# Shaping a minibinder against an archaeal I42 protease inhibitor

The target was an archaeal protein of the protease inhibitor I42 family, or possibly one domain of it.

Target sequence: MPSKIELIVGEKHSLRLKGLGAAGYNWEYRIEEIEKVVSVSLDFVDDGKKTGPLPPGYSLDVLVTIEALVPGHATIQLAQQRSWEKGKHPLKKHIIEIFVKS

Starting minibinder sequence: SNELRKIVASAFALFLKVLENNDDIEPVLKYAKQLIKELIIIVKRLGGSTSELFSILNEILKEYGIDIEINDDEDNITEYLKIIYYYYKSLRQ

Folding the sequences together gives this model.
Amino acid sequence: MPSKIELIVGEKHSLRLKGLGAAGYNWEYRIEEIEKVVSVSLDFVDDGKKTGPLPPGYSLDVLVTIEALVPGHATIQLAQQRSWEKGKHPLKKHIIEIFVKS
Amino acid sequence: SNELRKIVASAFALFLKVLENNDDIEPVLKYAKQLIKELIIIVKRLGGSTSELFSILNEILKEYGIDIEINDDEDNITEYLKIIYYYYKSLRQ
């Protein structure tokens, strides 16, 4: 997982995250920016790599898409956690610095 | 299919466990909405439909004694989840 990404306005960057949705863990994001510099979306992905019967507890991966909107700096925090377990540390956490240029 | 039903049953068992242990509906709804989105994609990968997913869900609800029937209307899923949450909490009083 990169800690720093440089983008040009209009550029999209995608990252793939391992999912554990069937165990109640979801990826959530938070953006720290002074103005809206980037947009972030999270989508489930099924590329069909697993063949044969799917087991109970099978979970899809998650695609993070980062779009550069205006020049500036943003910090994206990604956390894999259960929404009902408040105050607990995330299972996984990523911090990504985004630098957007014209 | 048998594998789809097992996946849905496993997901629903966890959902009920979460319901039982949480009095704040909002984090439960947040989790449940994500779970349904994921299940819809999985059911389509297995050659099924959202109607089949909801049919399986309705069978499982009946097995748990939750006397609610969900229509296969994806646009109303949040309201159905709220109804299930409050119905289940009322059974546990």

All structures and effects described here came from computation, and none was measured in an experiment.

## Helix 2 and the surface around the target's Phe44

Trial 1 made two changes in the binder's second helix, Glu38→Ala and Arg45→His. Glu38 had rested against the target's Phe44 and Leu60 and hydrogen-bonded to the Leu60 backbone. Arg45 had formed a salt bridge with the target's Asp46 and hydrogen bonds to Tyr58 and the Lys50 backbone. The variant ranked about level with the starting design, which remained the current lead. In a shifted pose, Ala38 kept only the target's Phe44, while His45 hydrogen-bonded to Asp46 and Tyr58. New contacts with the target's Trp84 may have offset the losses.

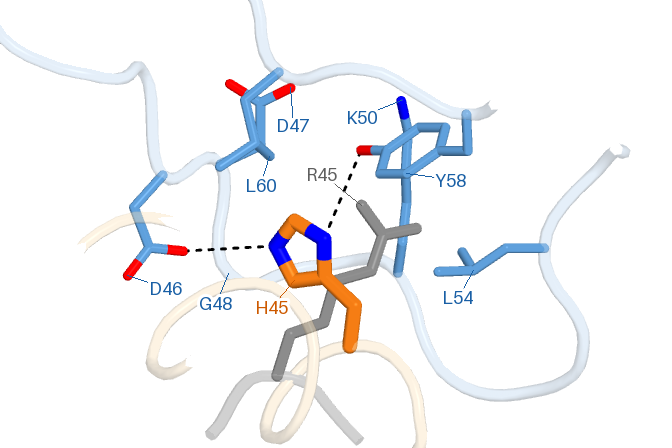
Arg45→His is shown near the target's Asp46, Lys50 and Tyr58, with the old side chain gray, the new one orange and target residues blue. Throughout, dashed lines are the polar contacts of just the one model drawn; a bond that most other predictions lack is treated as absent in the text.

Trial 2 paired Leu14→His in helix 1 with Leu46→Pro in helix 2. These leucines had touched the target's Ala23 and Leu54, respectively. The pair was predicted to impair binding. His14 still reached the target's Ala23, but Pro46 made no lasting contact. Proline cannot donate a backbone hydrogen bond, so it may also have disturbed the helix.

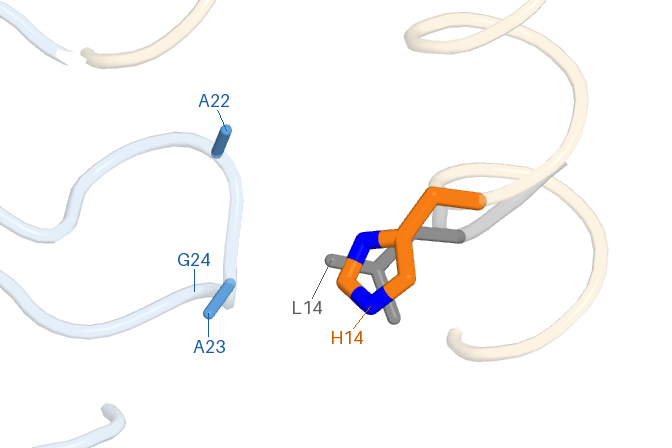
Leu14→His is shown with the target's Ala22, Ala23 and Gly24.

In trial 3, Glu38→Phe and Arg45→Gln replaced the binder's links to the target's Leu60 backbone and Asp46. This design ranked far lower. Phe38 lay against the target's Phe44 and Leu60 without the hydrogen bond, and Gln45 bonded to Asp46 and Tyr58 without a salt bridge. Since trial 1 had tolerated losing both interactions, the ring's bulk was a plausible culprit.

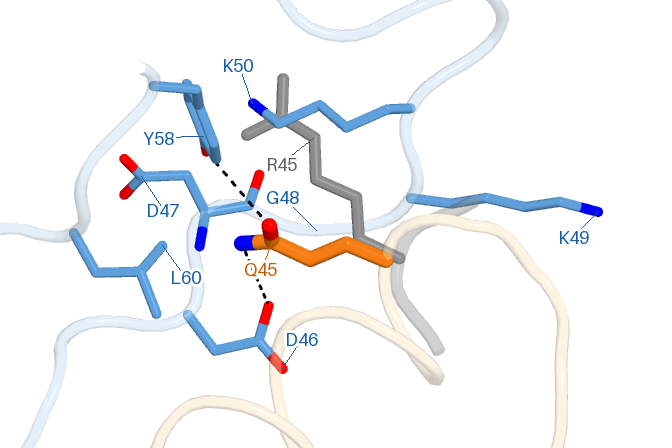
Arg45→Gln is shown with the target's Asp46, Lys50 and Tyr58.

Trial 4 combined Pro27→Asn with Glu38→His. Pro27 had sat against the target's Ser83 and Trp84, and Glu38 against Phe44 and Leu60. The changes were predicted to impair binding severely. No reliable arrangement of the complex emerged, leaving no contacts to interpret.

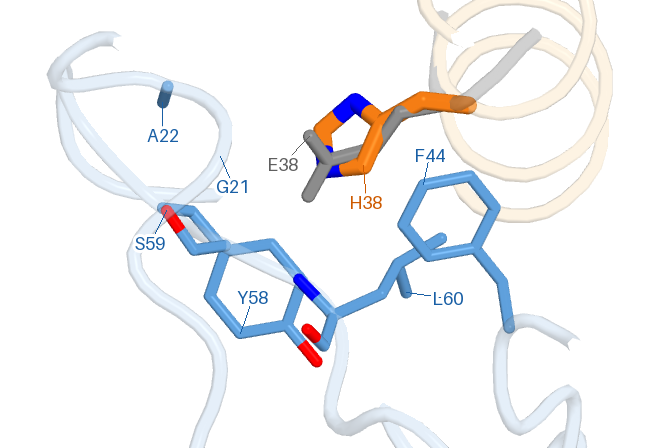
Glu38→His is shown with the target's Phe44, Tyr58 and Leu60.

Trial 5 introduced Ile7→Glu, where the isoleucine had met the target's Leu54, and Glu38→Val, beside the target's Phe44 and Leu60. The result ranked far lower, and its placement on the target was uncertain. A charge next to a leucine and a β-branched residue in a helix could each have been costly.

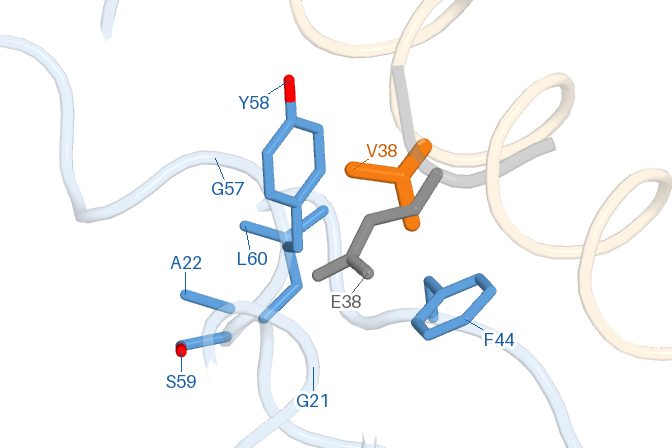
Glu38→Val is shown with the target's Phe44, Ser59 and Leu60.

Trial 6 brought together Leu35→Arg and Glu38→Ala. Leu35 had only grazed the target's Gly21, while Glu38 had engaged Phe44 and Leu60. Predicted binding improved, and this design became the current lead. Arg35 lay along the target's Gly21 and Ala22, Ala38 kept Phe44, and the binder's Ile7 gained the target's Pro56. Arginine's longer reach probably helped, although the trial did not separate the two changes.

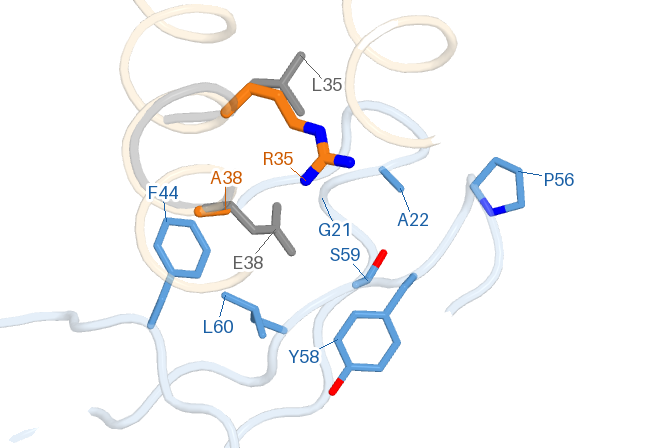
Glu38→Ala and Leu35→Arg are shown with the target's Gly21, Ala22, Phe44 and Leu60.

## The target's Trp84 and Tyr58 loops

Trial 7 tested Val18→Glu and Ile42→Thr. Val18 had touched the target's Trp84, and Ile42 had covered Tyr58 and Leu60. The variant ranked below the current lead. Glu18 stayed beside the target's Trp84, but Thr42 lost Leu60, and a shift in pose drew helix 1 off Pro56. Both sites likely suited nonpolar side chains better.

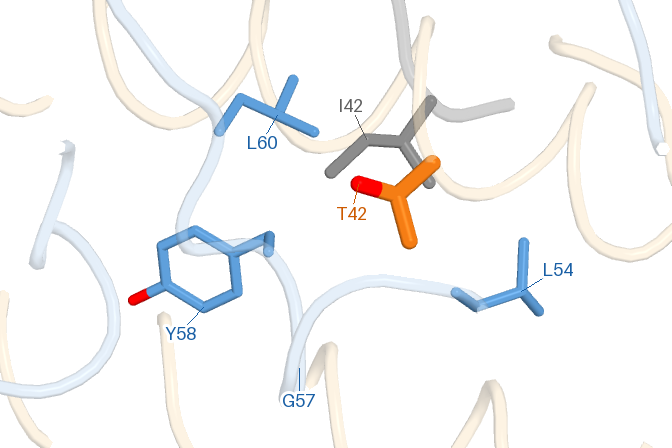
Ile42→Thr is shown with the target's Leu54, Tyr58 and Leu60.

Trial 8 made Leu14→Val and Ala38→Trp, at binder positions that had contacted the target's Ala23 and Phe44, respectively. Together they were predicted to impair binding greatly. Val14 met the target's Trp84 instead, and Trp38 spread across Gly21, Ala22, Phe44, Tyr58 and Leu60. The binder moved, and its Glu3 lost the target's Pro53 and Leu54. The large ring may have gained local contact at the expense of the overall fit.

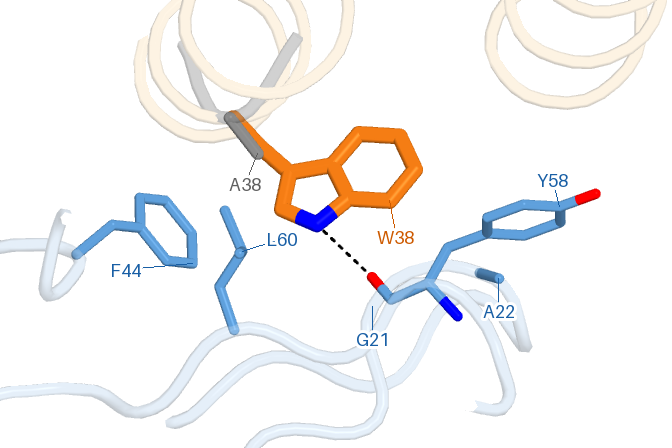
Ala38→Trp is shown with the target's Gly21, Ala22, Phe44, Tyr58 and Leu60.

In trial 9, Lys6→Arg altered a residue that had brushed the target's Pro56, and Ile42→Met one that had rested on Tyr58 and Leu60. The design ranked lower. Arg6 found no stable partner, while Met42 added the target's Leu54. The pose shifted, costing the binder's Ile7 and Ser10 their contact with the target's Pro56. Isoleucine's compact shape may have seated the helix better than either threonine or methionine.

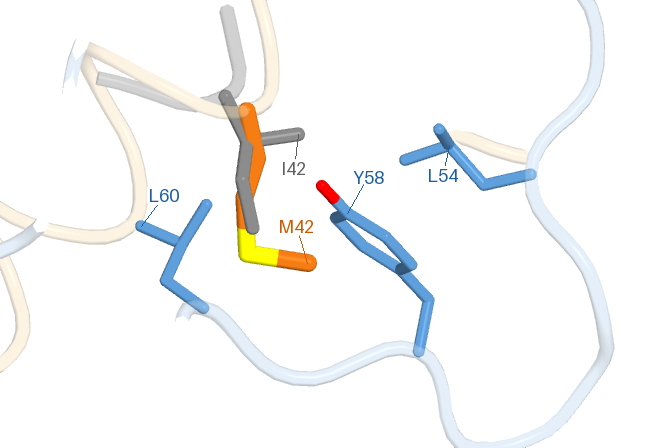
Ile42→Met is shown with the target's Leu54, Tyr58 and Leu60.

Trial 10 joined Leu14→Phe with Ala38→Glu, a return to the starting residue. Leu14 had touched the target's Ala23, and Ala38 only Phe44. The combination was predicted to improve binding and became the current lead, carrying Arg35 forward. Phe14 spanned the target's Ala23, Gly24 and Trp84, and Glu38 recovered Leu60 and its backbone hydrogen bond. The binder's Tyr31 also bonded to the target's Gly21 backbone. A ring bridging two loops and a restored polar anchor could both have contributed.

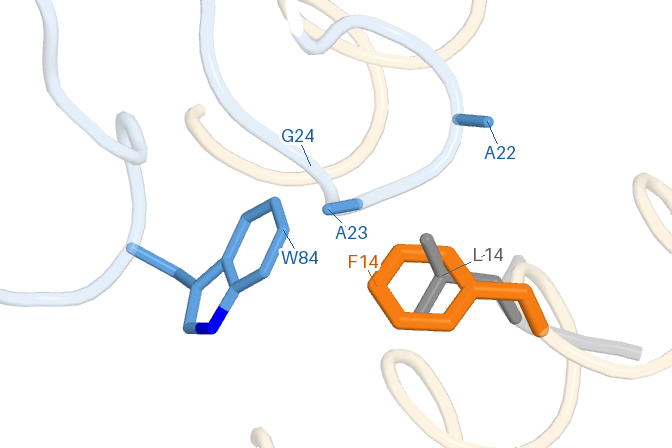
Leu14→Phe is shown with the target's Ala22, Ala23, Gly24 and Trp84.

## The middle and edges of the interface

Trial 11 introduced Gln34→His and Glu38→Tyr. Gln34 had leaned on the target's Asn26, and Glu38 on Phe44 and Leu60. This variant ranked lower. His34 contacted the target's Phe44, while Tyr38 bonded to the Ala22 backbone in place of Leu60's. Helix 1 lost the target's Pro53 and Pro56, again suggesting that a ring at binder position 38 disturbed distant contacts.

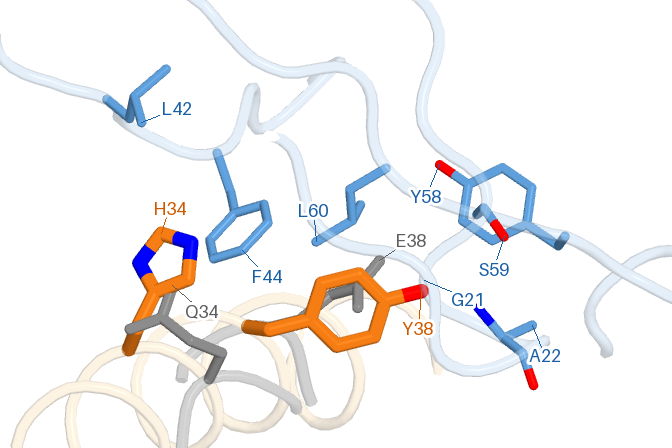
Glu38→Tyr and Gln34→His are shown with the target's Gly21, Ala22, Phe44 and Leu60.

Trial 12 made Glu3→Met and Arg35→Lys. Glu3 had touched the target's Pro53 and Leu54 and hydrogen-bonded to the Leu54 backbone, while Arg35 had covered Gly21 and Ala22. The changes were predicted to impair binding. Met3 kept the packing without the bond, Lys35 hardly reached its partners, and the binder's Tyr31 lost its bond to the target's Gly21. Positive charge alone apparently did not reproduce arginine's fit.

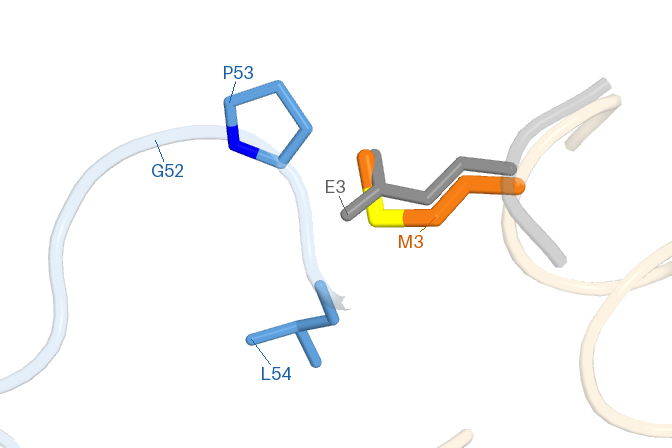
Glu3→Met is shown with the target's Gly52, Pro53 and Leu54.

Trial 13 combined Lys30→Ser and Arg45→Tyr, replacing residues that had formed salt bridges with the target's Glu28 and Asp46, respectively. The ranking was essentially unchanged, and the current lead stayed. Ser30 had no consistent partner, but Tyr45 bonded to the backbone of the target's Val45 and Asp47 and lay against Gly48, Lys50 and Leu60. Both salt bridges seemed dispensable, at least with these new contacts present.

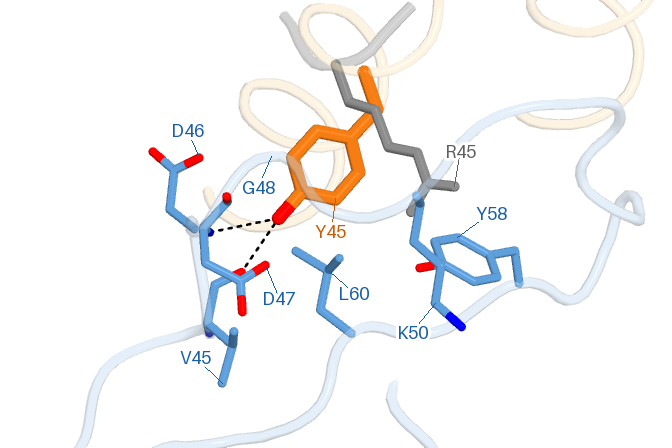
Arg45→Tyr is shown with the target's Val45, Asp46, Asp47 and Lys50.

Trial 14 paired Glu38→Tyr, beside the target's Phe44 and Leu60, with Leu46→Lys, where the leucine had touched the target's Leu54. The design fell far below the current lead in rank, and no dependable pose was found. Tyr38 had accompanied a smaller drop in trial 11, so a charge at the hydrophobic Leu46 site may have added to the harm.

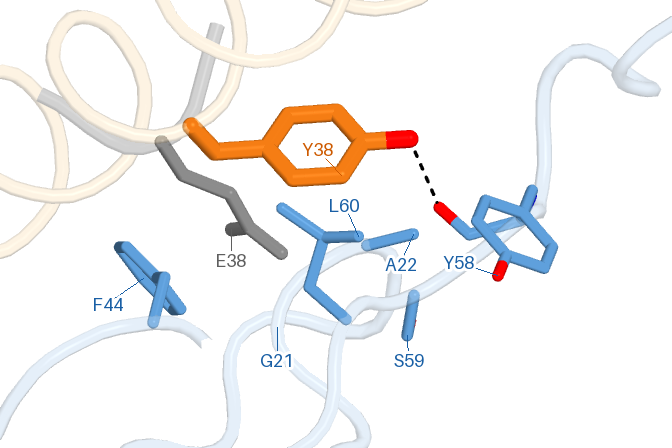
Glu38→Tyr is shown with the target's Phe44, Tyr58 and Leu60.

Trial 15 tested Pro27→Ala and Glu38→Phe. Pro27 had nestled against the target's Ser83 and Trp84, and Glu38 had bonded to the Leu60 backbone. A large impairment of binding was predicted. Ala27 lost contact, Phe38 touched the target's Phe44 and Leu60 without that bond, and the binder moved, losing helix 1 contacts with Pro53, Leu54 and Pro56. Both a weaker hold at one end and crowding in the middle were plausible causes.

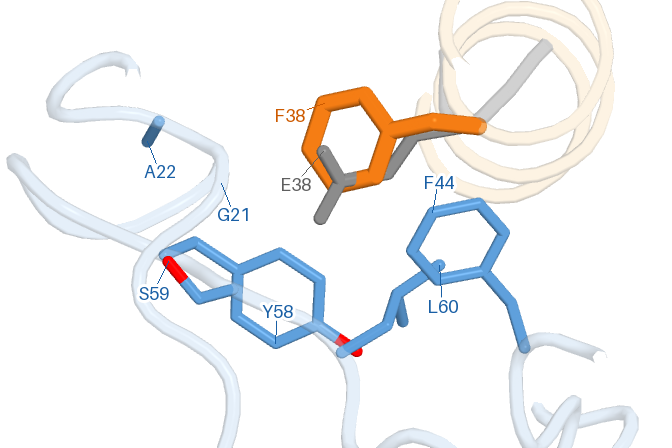
Glu38→Phe is shown with the target's Gly21, Phe44 and Leu60.

## Helix 2 between the target's Gly21 and Leu60

Trial 16 made Tyr31→Gln and Arg35→Leu. Tyr31 had bonded to the target's Gly21 backbone and packed against Gly24 and Trp84, while Arg35 had lain along Gly21 and Ala22. The variant ranked much lower. Gln31 bonded to the target's Ser83 and the Gly24 and Tyr25 backbone, but Leu35 made only glancing contact. The new hydrogen bonds apparently could not replace the aromatic ring and arginine's reach together.

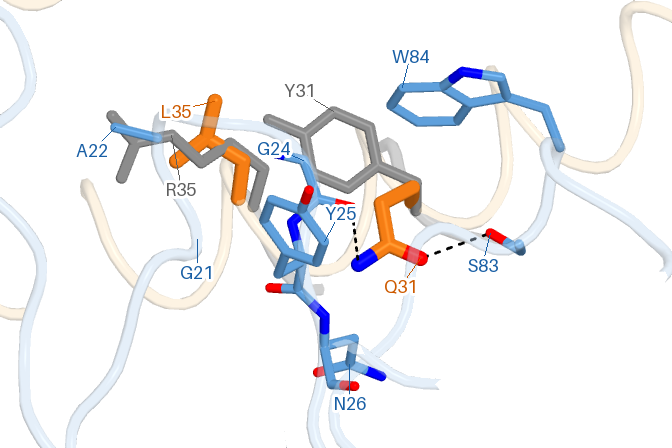
Tyr31→Gln and Arg35→Leu are shown with the target's Gly21, Ala22, Gly24, Ser83 and Trp84.

In trial 17, Ser10→Phe changed a neighbor of the target's Pro56, and Glu38→Leu the partner of its Phe44 and Leu60. These were predicted to impair binding sharply. Phe10 touched the target's Pro56 and Gly57, and Leu38 touched Gly21, Phe44 and Leu60. The hydrogen bonds to the target's Leu60 and Gly21 backbone disappeared, as did the contact between the binder's Ile42 and Leu60. Added nonpolar bulk may have kept the surfaces from meeting closely.

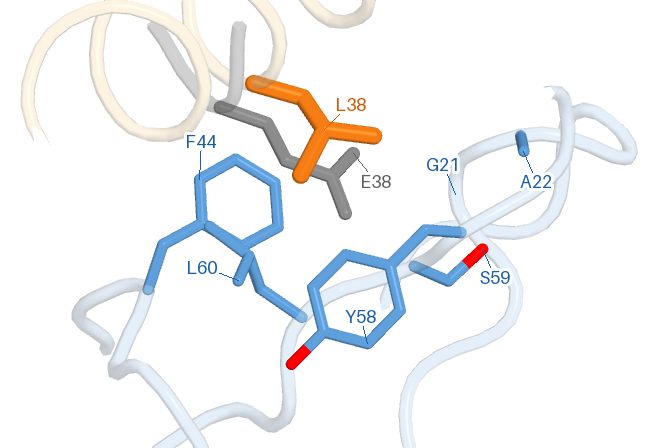
Glu38→Leu is shown with the target's Gly21, Phe44 and Leu60.

Trial 18 introduced Tyr31→Glu and Lys37→Phe. Tyr31 had contacted the target's Gly21, Gly24 and Trp84, and Lys37 had touched Phe44. The design ranked lower. Glu31 bonded to the target's Asn26 and Ser83 but sat near its negatively charged Glu28, while Phe37 made no persistent contact. Repulsion and lost packing probably both mattered.

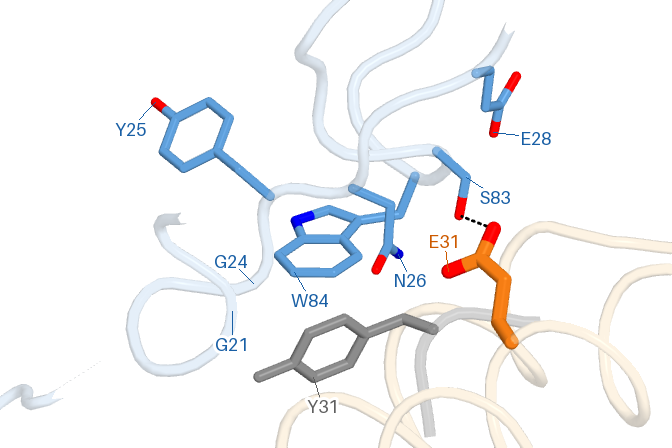
Tyr31→Glu is shown with the target's Asn26, Glu28, Ser83 and Trp84.

Trial 19 combined Ile41→Ala with Lys82→Arg. Ile41 had pressed against the target's Phe44 and Leu60, whereas Lys82, in helix 4, had no regular target contact. The pair was predicted to improve binding and became the current lead. Ala41 only skimmed its former partners, and Arg82 remained unengaged. The binder's Lys6, Val28 and Gln34 gained the target's Pro56, Trp84 and Phe44, respectively, although the binder's Lys37 lost its contact. Trimming the side chain may have let the binder settle, but the contacts did not establish which change helped.

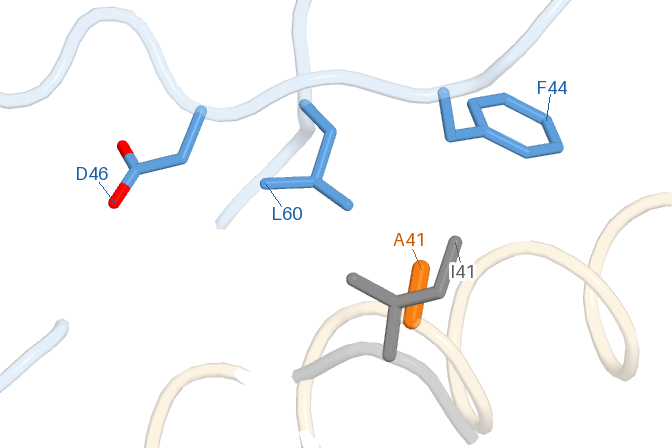
Ile41→Ala is shown with the target's Phe44, Asp46 and Leu60.

## The whole interface

The design from trial 19 was the best overall. It carried Leu14→Phe, Leu35→Arg, Ile41→Ala and Lys82→Arg, ranked far higher than the starting design, and had a confidently predicted interface.

Final sequence: SNELRKIVASAFAFFLKVLENNDDIEPVLKYAKQRIKELIAIVKRLGGSTSELFSILNEILKEYGIDIEINDDEDNITEYLRIIYYYYKSLRQ

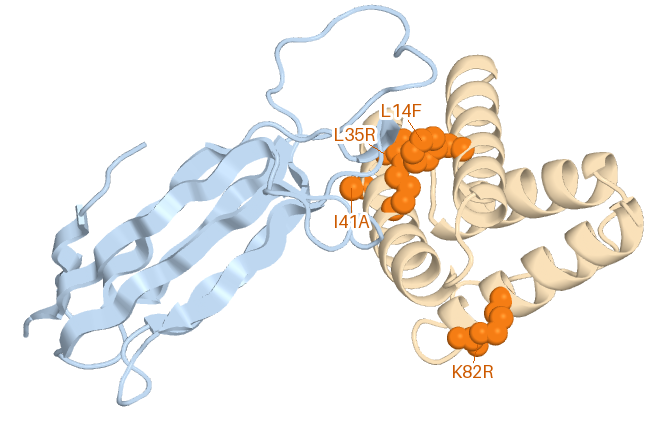
The final complex is shown with the target pale blue, the binder pale orange and the side chains that differ from the start as orange spheres.

Because changes came in pairs, preferences at single positions remained inferences. Around the target's Gly21–Gly24 loop and Trp84, the predictions favored aromatic binder residues at 14 and 31, supported by Val18 and Pro27. They also favored Arg35, which in the final model bonded to the target's Tyr58 backbone as well.

Against the target's Phe44, Tyr58 and Leu60, they favored Glu38 for its backbone hydrogen bond, a small residue at 41 and isoleucine at 42. Alanine was tolerated at 38, but every design with a ring, valine or leucine there ranked lower. Along the target's Pro53–Pro56 loop, they favored keeping the binder's Glu3 as a hydrogen-bond partner and Ile7 and Leu46 as nonpolar contacts. Binder positions 30 and 45 appeared more forgiving.

The predictions argued against charges at the binder's hydrophobic contacts, an acidic residue near the target's Glu28, and extra bulk in the middle of helix 2, especially when it came with helix 1 losing the target's Pro56.